Designing a nanobody against a Morganella morganii DUF551 protein

How does a binder grip a patch of strands and loops where oily, polar and charged groups lie side by side? Covering a nonpolar surface is usually favourable, but every polar group buried along with it loses its water and needs a new partner. That is the problem posed by our target, a DUF551 domain-containing protein from Morganella morganii.

The target sequence is: MKWIKVSERYPENGAVVLVVDIDGFIYLATHEYFSFQIITKEDGDLIETVARFVTHWMPLPQPPEE

The starting binder, a nanobody of 125 residues, is: QVQLVESGGGSVQAGGSLRLSCVASGDISSKYVVGWFRQAPGKEREGVAALLERYSYYYYADSVKGRFTVSLDNAKNTVYLQMNSLKPEDTALYYCAAYEYDSRVYDFHRPFDYWGQGTQVTVSA

Here is the predicted structure of the unmutated complex.
């Protein structure tokens, strides 16, 4: 698996991908219009927000087979 | 704060061309993603084209690739949508939209924060 720099290309709109930010944190994200939406936890609550300073993304791996 | 005003809509026969303009009240150059959306009656609003000028990235919906071109004139703070080879299926209210790339302030609106009022495009058979 290879990380793709956002400076090289973005995924398709609507794609669910892994992203990594400048601090090295990895998130599951949905891409739309060069923006990546994630779910994060603030003060015990789950919220939907925009990932900041994403540097790379990659496609999701296939789920394990039975 | 950014205000967006669209113009250039109108009626045209299939195969014709129109150019939409979107004038911004604030600087929308390298800090913003700008885009065009459209909504036909009874349908969901859909993205048509978008531009992140900082890196020269373009998005086009499959239905408009090769026919529509989005561009930005920094000197005039204006976003354009050149629409060629128009089809009746392109009939819709067209909106200009923008959001700040890598904004320091998150909000709950995805992803576009600023929207124009729309300009009507009607393509007759």
């Amino acid at each position: 698996m290879k990380w793709i720099k956002v400076s090289e290309r973005y995924p398709e709109n609507g794609a669910v991908v892994l992203v990594v930010d400048i601090d090295g944190f990895i998130y599951l994200a949905t891409h739309e219009y060069f923006s990546f939406q994630i779910i994060t936890k603030e003060d015990g609550d789950l919220i939907e927000t925009v990932a900041r300073f994403v540097t790379h993304w990659m496609p999701l791996p296939q789920p394990p087979e039975e | 704060q950014v205000q967006l005003v669209e113009s250039g809509g109108g009626s045209v026969q299939a195969g014709g061309s129109l150019r939409l303009s979107c004038v911004a009240s604030g600087d929308i150059s390298s800090k913003y993603v700008v885009g065009w959306f459209r909504q036909a009656p009874g349908k969901e609003r859909e993205g048509v084209a978008a531009l992140l000028e900082r890196y020269s990235y373009y998005y086009y919906a499959d239905s408009v690739k090769g026919r529509f071109t989005v561009s930005l004139d920094n000197a005039k703070n204006t976003v354009y949508l050149q629409m060629n080879s128009l089809k009746p299926e392109d009939t819709a209210l067209y909106y200009c939209a923008a959001y700040e790339y890598d904004s320091r302030v998150y909000d709950f609106h995805r992803p576009f924060d600023y929207w124009g009022q729309g300009t009507q495009v009607t393509v007759s058979a």

Every structure and binding outcome here is a computed prediction, not a measurement. Residues are numbered sequentially along each chain, without an antibody scheme. Each variant is made from the template, meaning the best design so far. We begin with the starting nanobody, which has no reliably modelled position on the target.

Take L51D, in the binder's CDR2 loop: good idea or bad idea for binding?

Result: Bad idea; predicted binding drops. A hydrophobic leucine becomes a charged aspartate, which is costly to bury. Neither version has a dependable pose, however, so no contact explains the drop. Leu51 stays.

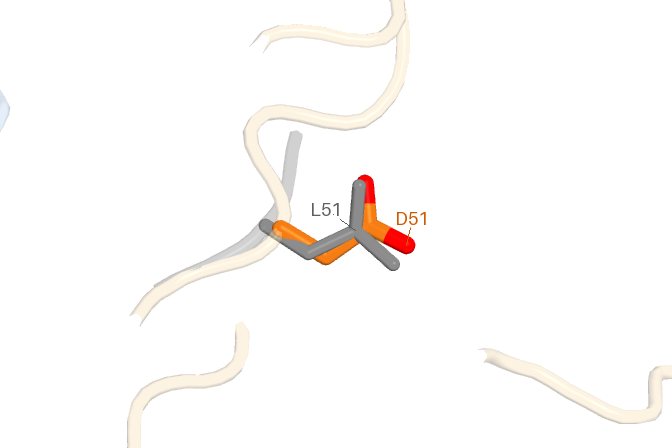
L51D, with no target residue near enough to draw; close-ups show the old side chain in gray, the new in orange and target residues in blue. The close-ups each come from a single predicted structure, whose polar contacts are dashed; the discussion ignores those that don't recur across predictions.

Is binding preserved in the V33H variant?

Result: No, it is predicted to be reduced. In CDR1, a small branched side chain gives way to a larger, polar ring. What either one faces on the target is uncertain, and the template keeps Val33.

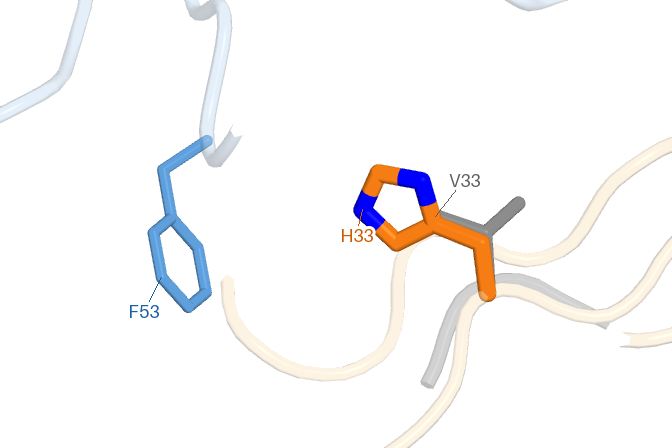
V33H, with the target's Phe53.

After L51A, L52P and Y58K together, does binding go down?

Result: Yes, modelled binding goes down. These CDR2 substitutions shorten one leucine, replace another with backbone-constraining proline and trade an aromatic ring for a positive charge. Without a trustworthy pose we cannot say which matters, and none is kept.

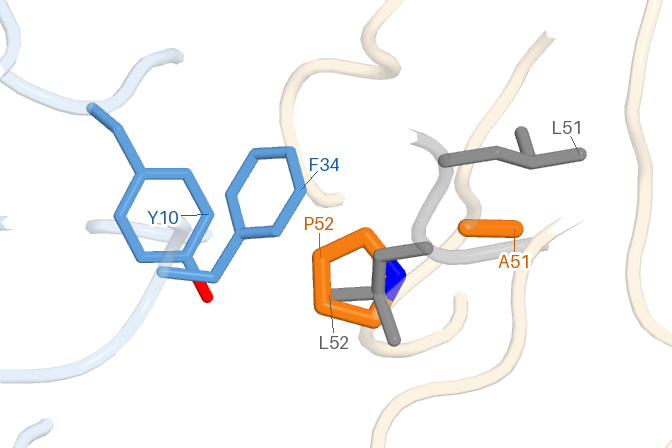
L52P and L51A, with the target's Tyr10 and Phe34.

If we introduce L51D, Y99S and Y101D, should we expect the binder to improve?

Result: No, expect a decline. The CDR2 aspartate returns, and two CDR3 tyrosines become small polar or acidic residues. The placement remains unresolved, and since L51D is unfavourable alone, this variant says little about the tyrosines. We set it aside.

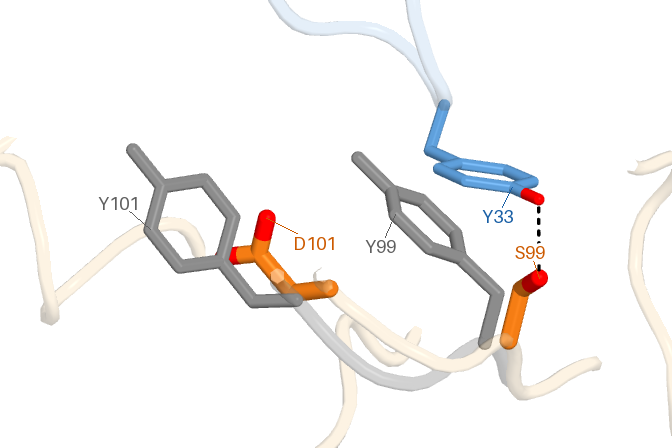
Y99S and Y101D, with the target's Tyr33.

What verdict would you give Y99P, Y106S and F112W?

Result: Unfavourable; computed binding goes down. CDR3 loses two tyrosine rings while its phenylalanine grows into tryptophan. The complex is too uncertain to supply a reason, and the template is unchanged.

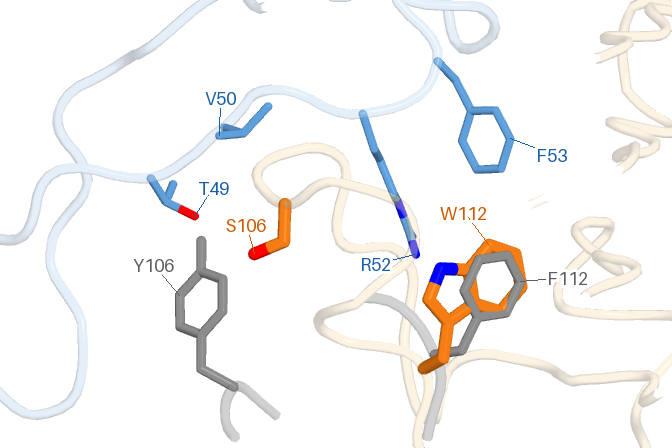
Y106S and F112W, with the target's Thr49, Val50, Arg52 and Phe53.

Do Y99L and R110E make a better or a worse binder?

Result: A worse binder, by prediction. One CDR3 substitution removes a ring and its hydroxyl, and the other reverses a charge. Again there are no reliable contacts to interpret, and neither is carried forward.

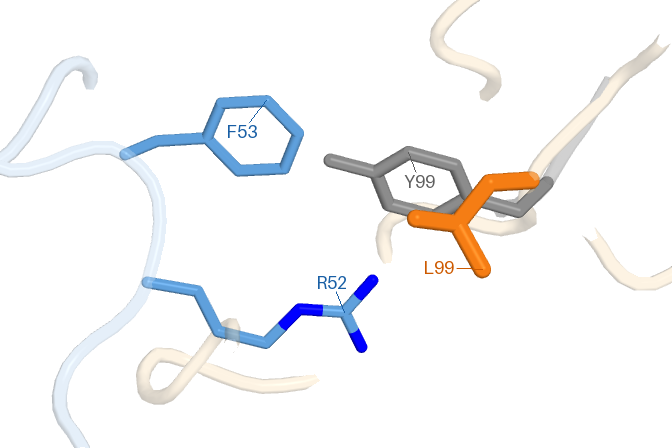
Y99L, with the target's Arg52 and Phe53.

Now S103R: good idea or bad idea?

Result: Bad idea; binding is expected to drop. A small CDR3 serine becomes a long, positively charged arginine. With no settled pose before or after, we cannot tell whether size or charge is responsible. Ser103 stays.

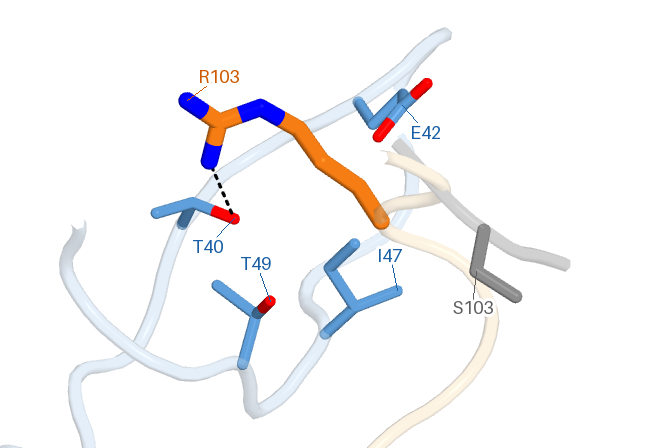
S103R, with the target's Thr40, Glu42, Ile47 and Thr49.

Is binding preserved in the variant carrying R104G, F108H and R110G?

Result: Preserved and improved, in the prediction, and this variant becomes the template. The nanobody now takes up a credible position on the target. Yet its Gly104 only grazes the target's Val50, and its His108 and Gly110 make no consistent contact.

The benefit may therefore lie in what is removed. Losing two bulky, charged arginines could relieve crowding or repulsion, and glycines could let CDR3 bend differently. Because the substitutions arrive together, this comparison credits none individually.

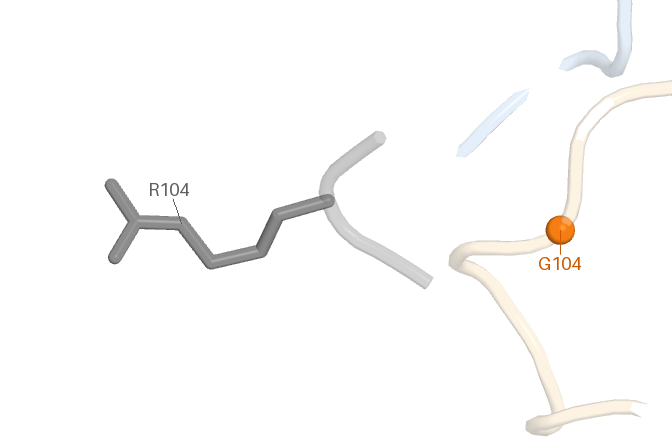
R104G, with no target residue near enough to draw.

After L52F, does binding go down?

Result: No, predicted binding goes up instead, and Phe52 joins the template. In CDR2, Leu52 lies against the target's Tyr10 and Phe34, whereas phenylalanine meets only Phe34.

The neighbours also adjust. The binder's Tyr57 leaves the target's Glu8, moving its hydrogen bond from that residue's backbone to the backbone of Val6. The binder's Tyr101 gains contact with the target's Phe34, while its Tyr55 parts from the target's Ser7. A ring may suit Phe34 better than a branched chain does, though the gain could equally come from this rearrangement.

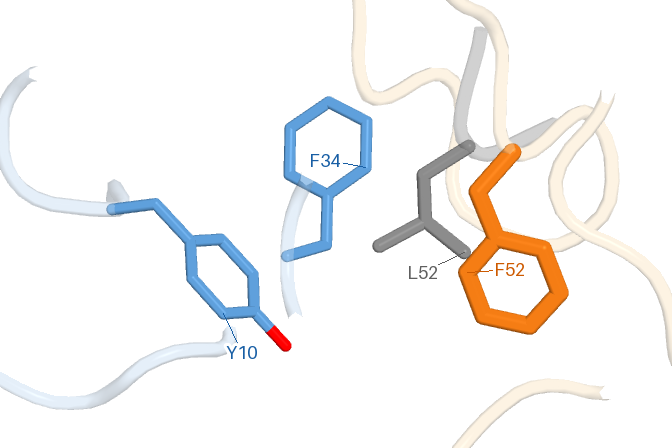
L52F, with the target's Tyr10 and Phe34.

If we introduce D102E, should we expect an improvement?

Result: Yes, improvement is expected, and Glu102 is carried forward. In CDR3, Asp102 rests against the target's Arg52 and Phe53, hydrogen bonds to the Phe53 backbone, and uses its own backbone to bond with Arg52. Glutamate gives up that last bond and the packing against Phe53. It stays beside Arg52, however, and now bonds to the target backbone at both Phe53 and Val54.

The charge is the same, so reach is the likely explanation. An extra methylene may position the carboxylate better among the backbone NH groups of this target loop.

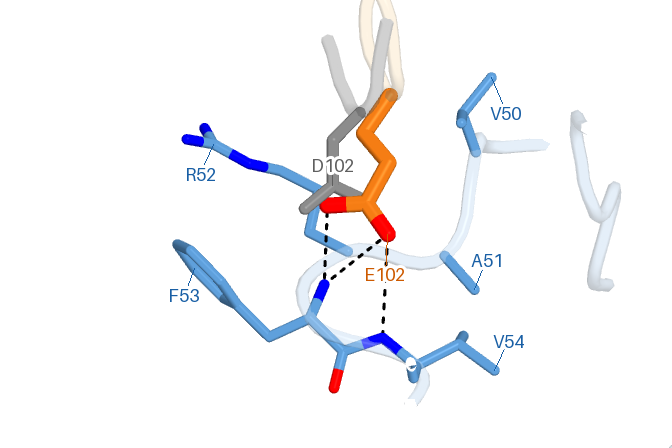
D102E, with the target's Val50, Ala51, Arg52, Phe53 and Val54.

What verdict would you give Y99L on its own, in this template?

Result: Strongly unfavourable; computed binding falls a long way, so Tyr99 stays. This CDR3 tyrosine hydrogen bonds to the backbone of the target's Tyr33 and leans on its Ser35. With leucine, the binder can no longer be placed reliably. Leucine offers neither a hydroxyl nor a flat ring, which suggests that hydrophobic bulk alone is insufficient here.

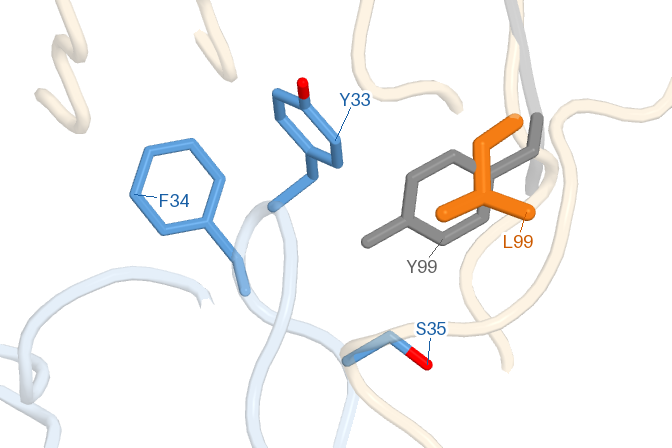
Y99L, with the target's Tyr33, Phe34 and Ser35.

Does G104R make a better or a worse binder?

Result: A far worse binder, as modelled, and Gly104 is retained. Where glycine brushes the target's Val50, arginine makes only glancing contact with its Arg52. The binder's Tyr106 picks up the target's Thr49, but the binder's Glu102 loses its packing against Arg52 and its bonds to the Phe53 and Val54 backbone.

A bulky positive group near the target's own arginine plausibly pushes the loop out of position. This reversal isolates one of the three earlier CDR3 substitutions, and shows that a residue with little contact can matter greatly, apparently through its neighbours.

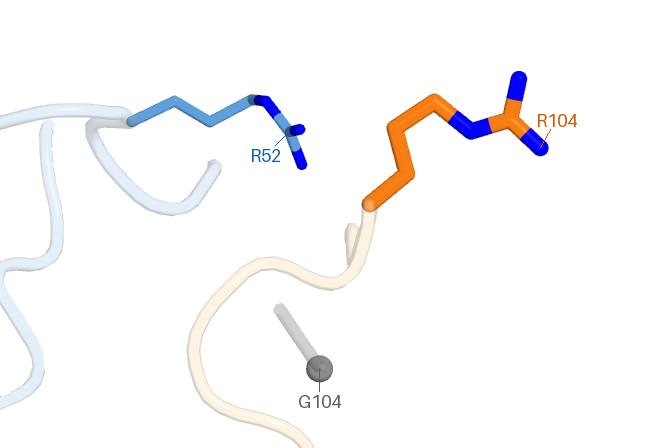
G104R, with the target's Arg52.

Consider E102Y, Y106N and H108G together: good idea or bad idea?

Result: Bad idea; predicted binding drops steeply, and the template stands. Tyrosine at binder position 102 lies against the target's Arg52 and Phe53 but lacks glutamate's bonds to the backbone. The binder's Tyr106 covers the target's Ser35, Gln37 and Val50, and bonds to both the side chain and backbone of Ser35. Asparagine instead bonds to the target's Glu32 and, through its own backbone, to Gln37, the only residue it still rests against.

Binder position 108 has no lasting contact either way. Elsewhere, the binder's Tyr59 gains the target's Phe34, and its Tyr57 loses the target's Ser7. Lost backbone bonds and reduced coverage are plausible causes, but we cannot separate them.

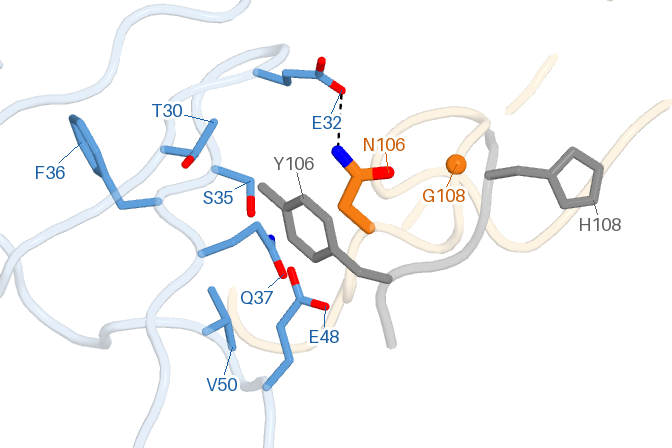
Y106N and H108G, with target residues including Glu32, Ser35, Gln37 and Val50.

Is binding preserved with E102Y, G104R and Y106F?

Result: No, it is predicted to be greatly reduced, and none of these is kept. The binder loses the carboxylate that engages the target's Phe53 and Val54, and the hydroxyl available to bond with its Ser35. The pose becomes uncertain, so new contacts cannot be read. Since G104R is very damaging alone, we cannot judge Y106F from this variant.

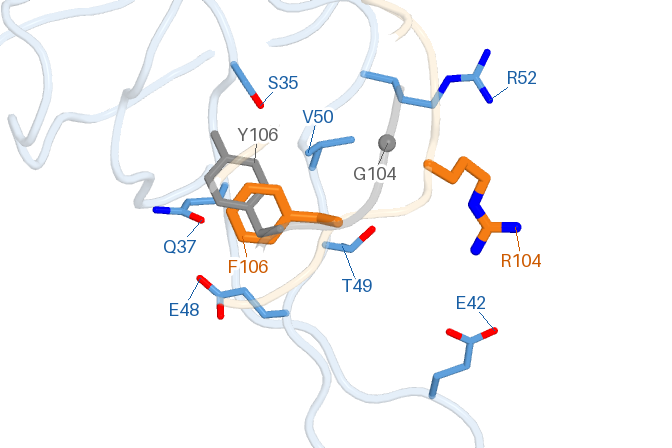
Y106F and G104R, with target residues including Ser35, Gln37, Val50 and Arg52.

After Y58M and Y99T, does binding go down?

Result: Yes, modelled binding goes down sharply, and both tyrosines stay. The binder's Tyr58 only skims the target's Phe34, whereas its Tyr99 engages the target's Tyr33 backbone and Ser35. The variant has no well-defined placement. Threonine has a hydroxyl but is probably too short to stand in for tyrosine. That reading agrees with Y99L, although Y58M may contribute.

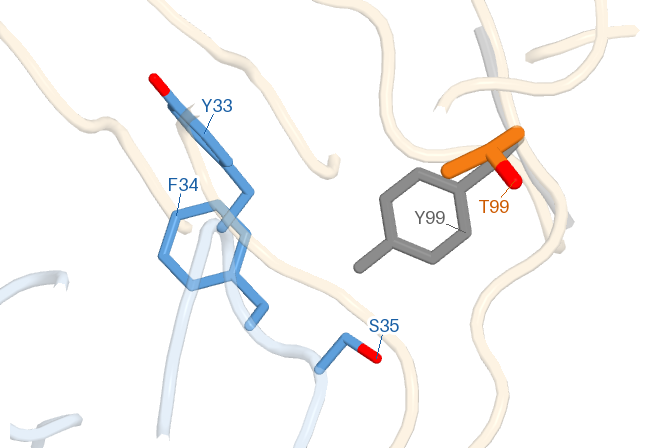
Y99T, with the target's Tyr33, Phe34 and Ser35.

If we introduce Y106Q, should we expect the binder to improve?

Result: No, expect a decline, which leaves the template as it is. Glutamine keeps contact with the target's Val50 but loses tyrosine's packing against Ser35 and Gln37, along with the hydrogen bonds to Ser35. The binder's Glu102 also loses its bond to the target's Val54 backbone. A flexible amide seems a poor replacement for a broad, rigid ring on this strand surface.

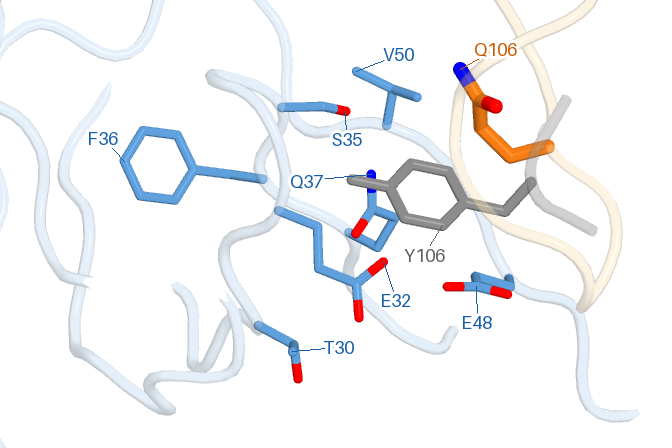
Y106Q, with target residues including Ser35, Gln37 and Val50.

What verdict would you give Y57S with Y106W?

Result: Strongly favourable; predicted binding rises by a large margin, and both enter the template. Trp106 spreads across the target's Thr30, His31, Glu32, Ser35, Phe36 and Gln37. It keeps a hydrogen bond to the Ser35 side chain, while giving up the bond to that residue's backbone and the contact with Val50.

In CDR2, Ser57 still touches the target's Tyr10 and Phe34, but loses tyrosine's bond to the Val6 backbone and its contact with Ser7. The binder's Tyr55 now settles against the target's Val6, Ser7 and Tyr10. The wide indole may cover the strands better, and the small serine may make room for Tyr55, but neither substitution is tested alone.

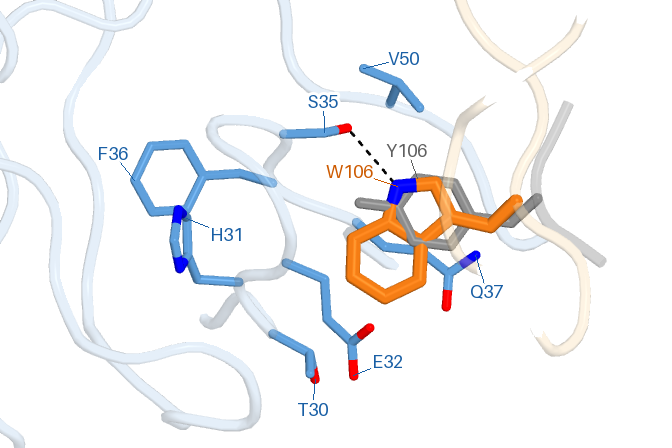
Y106W, with target residues including Thr30, His31, Glu32, Ser35, Phe36 and Gln37.

Does Y101K make a better or a worse binder?

Result: A much worse binder, by prediction, so Tyr101 remains. This CDR3 tyrosine hydrogen bonds to the target's Tyr10 and nestles against both Tyr10 and Phe34. With lysine, no convincing pose emerges. A flexible, charged chain probably cannot reproduce the fit against those rings, and would be costly to strip of water.

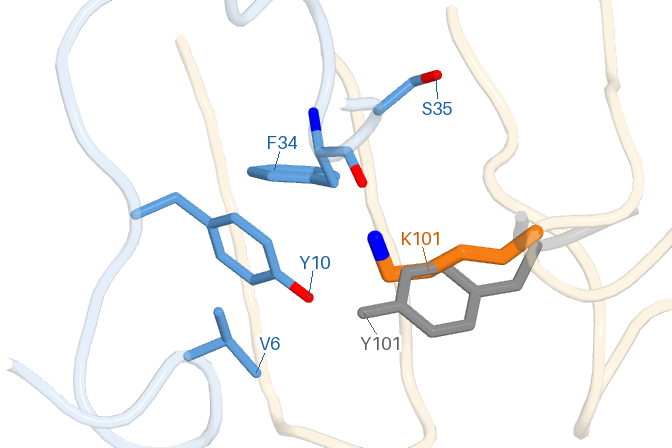
Y101K, with the target's Val6, Tyr10, Phe34 and Ser35.

And F52Y: good idea or bad idea?

Result: Neither, really. Predicted binding holds steady, and the template keeps Phe52. Either ring sits against the target's Phe34, and the added hydroxyl finds no hydrogen bond partner on the target, so it appears to be simply tolerated.

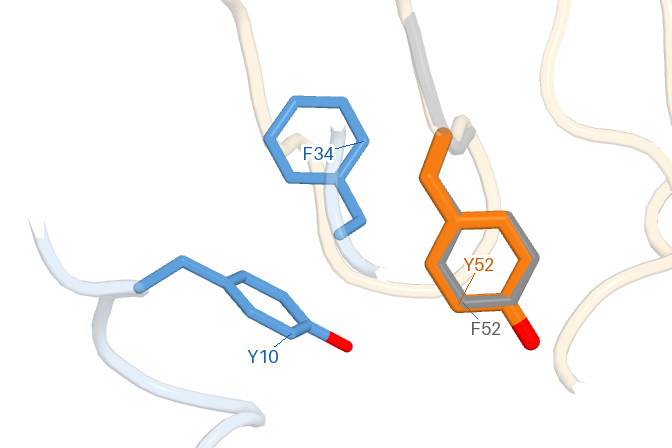
F52Y, with the target's Tyr10 and Phe34.

The best design overall carries L52F, Y57S, D102E, R104G, Y106W, F108H and R110G. It is predicted to bind far better than the starting nanobody, and its interface is modelled with confidence.

Its sequence is: QVQLVESGGGSVQAGGSLRLSCVASGDISSKYVVGWFRQAPGKEREGVAALFERYSSYYYADSVKGRFTVSLDNAKNTVYLQMNSLKPEDTALYYCAAYEYESGVWDHHGPFDYWGQGTQVTVSA

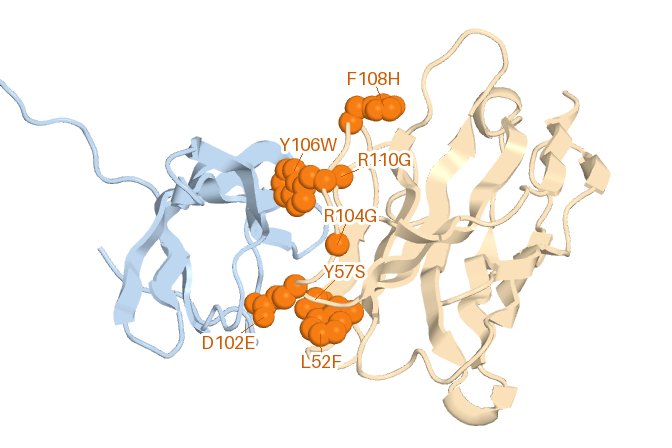
The whole final complex, with the target in pale blue, the binder in pale orange and side chains that differ from the start as orange spheres.

So what does this target want from a binder? The predictions favour rings against its aromatic Tyr10, Tyr33 and Phe34. That means tyrosine at binder position 101, to meet the target's Tyr10 and Phe34, and phenylalanine or tyrosine at 52, against Phe34. It also means tyrosine at 99, which in the final design bonds to the target backbone at Tyr33 and Ser35. The binder's Val33, Tyr55, Tyr59, Pro111, Phe112 and framework Phe37 complete this surface, though their individual contributions are less certain.

On the target's strands around Ser35, the predictions favour a broad aromatic side chain at binder position 106, with tryptophan doing best when accompanied by serine at 57. For the target loop from Arg52 to Val54, they favour glutamate at binder position 102, long enough to reach the backbone at both Phe53 and Val54, with glycine nearby at 104. They argue against arginine at 104, lysine at 101, a polar amide in place of the ring at 106, and the non-aromatic replacements tried at 99.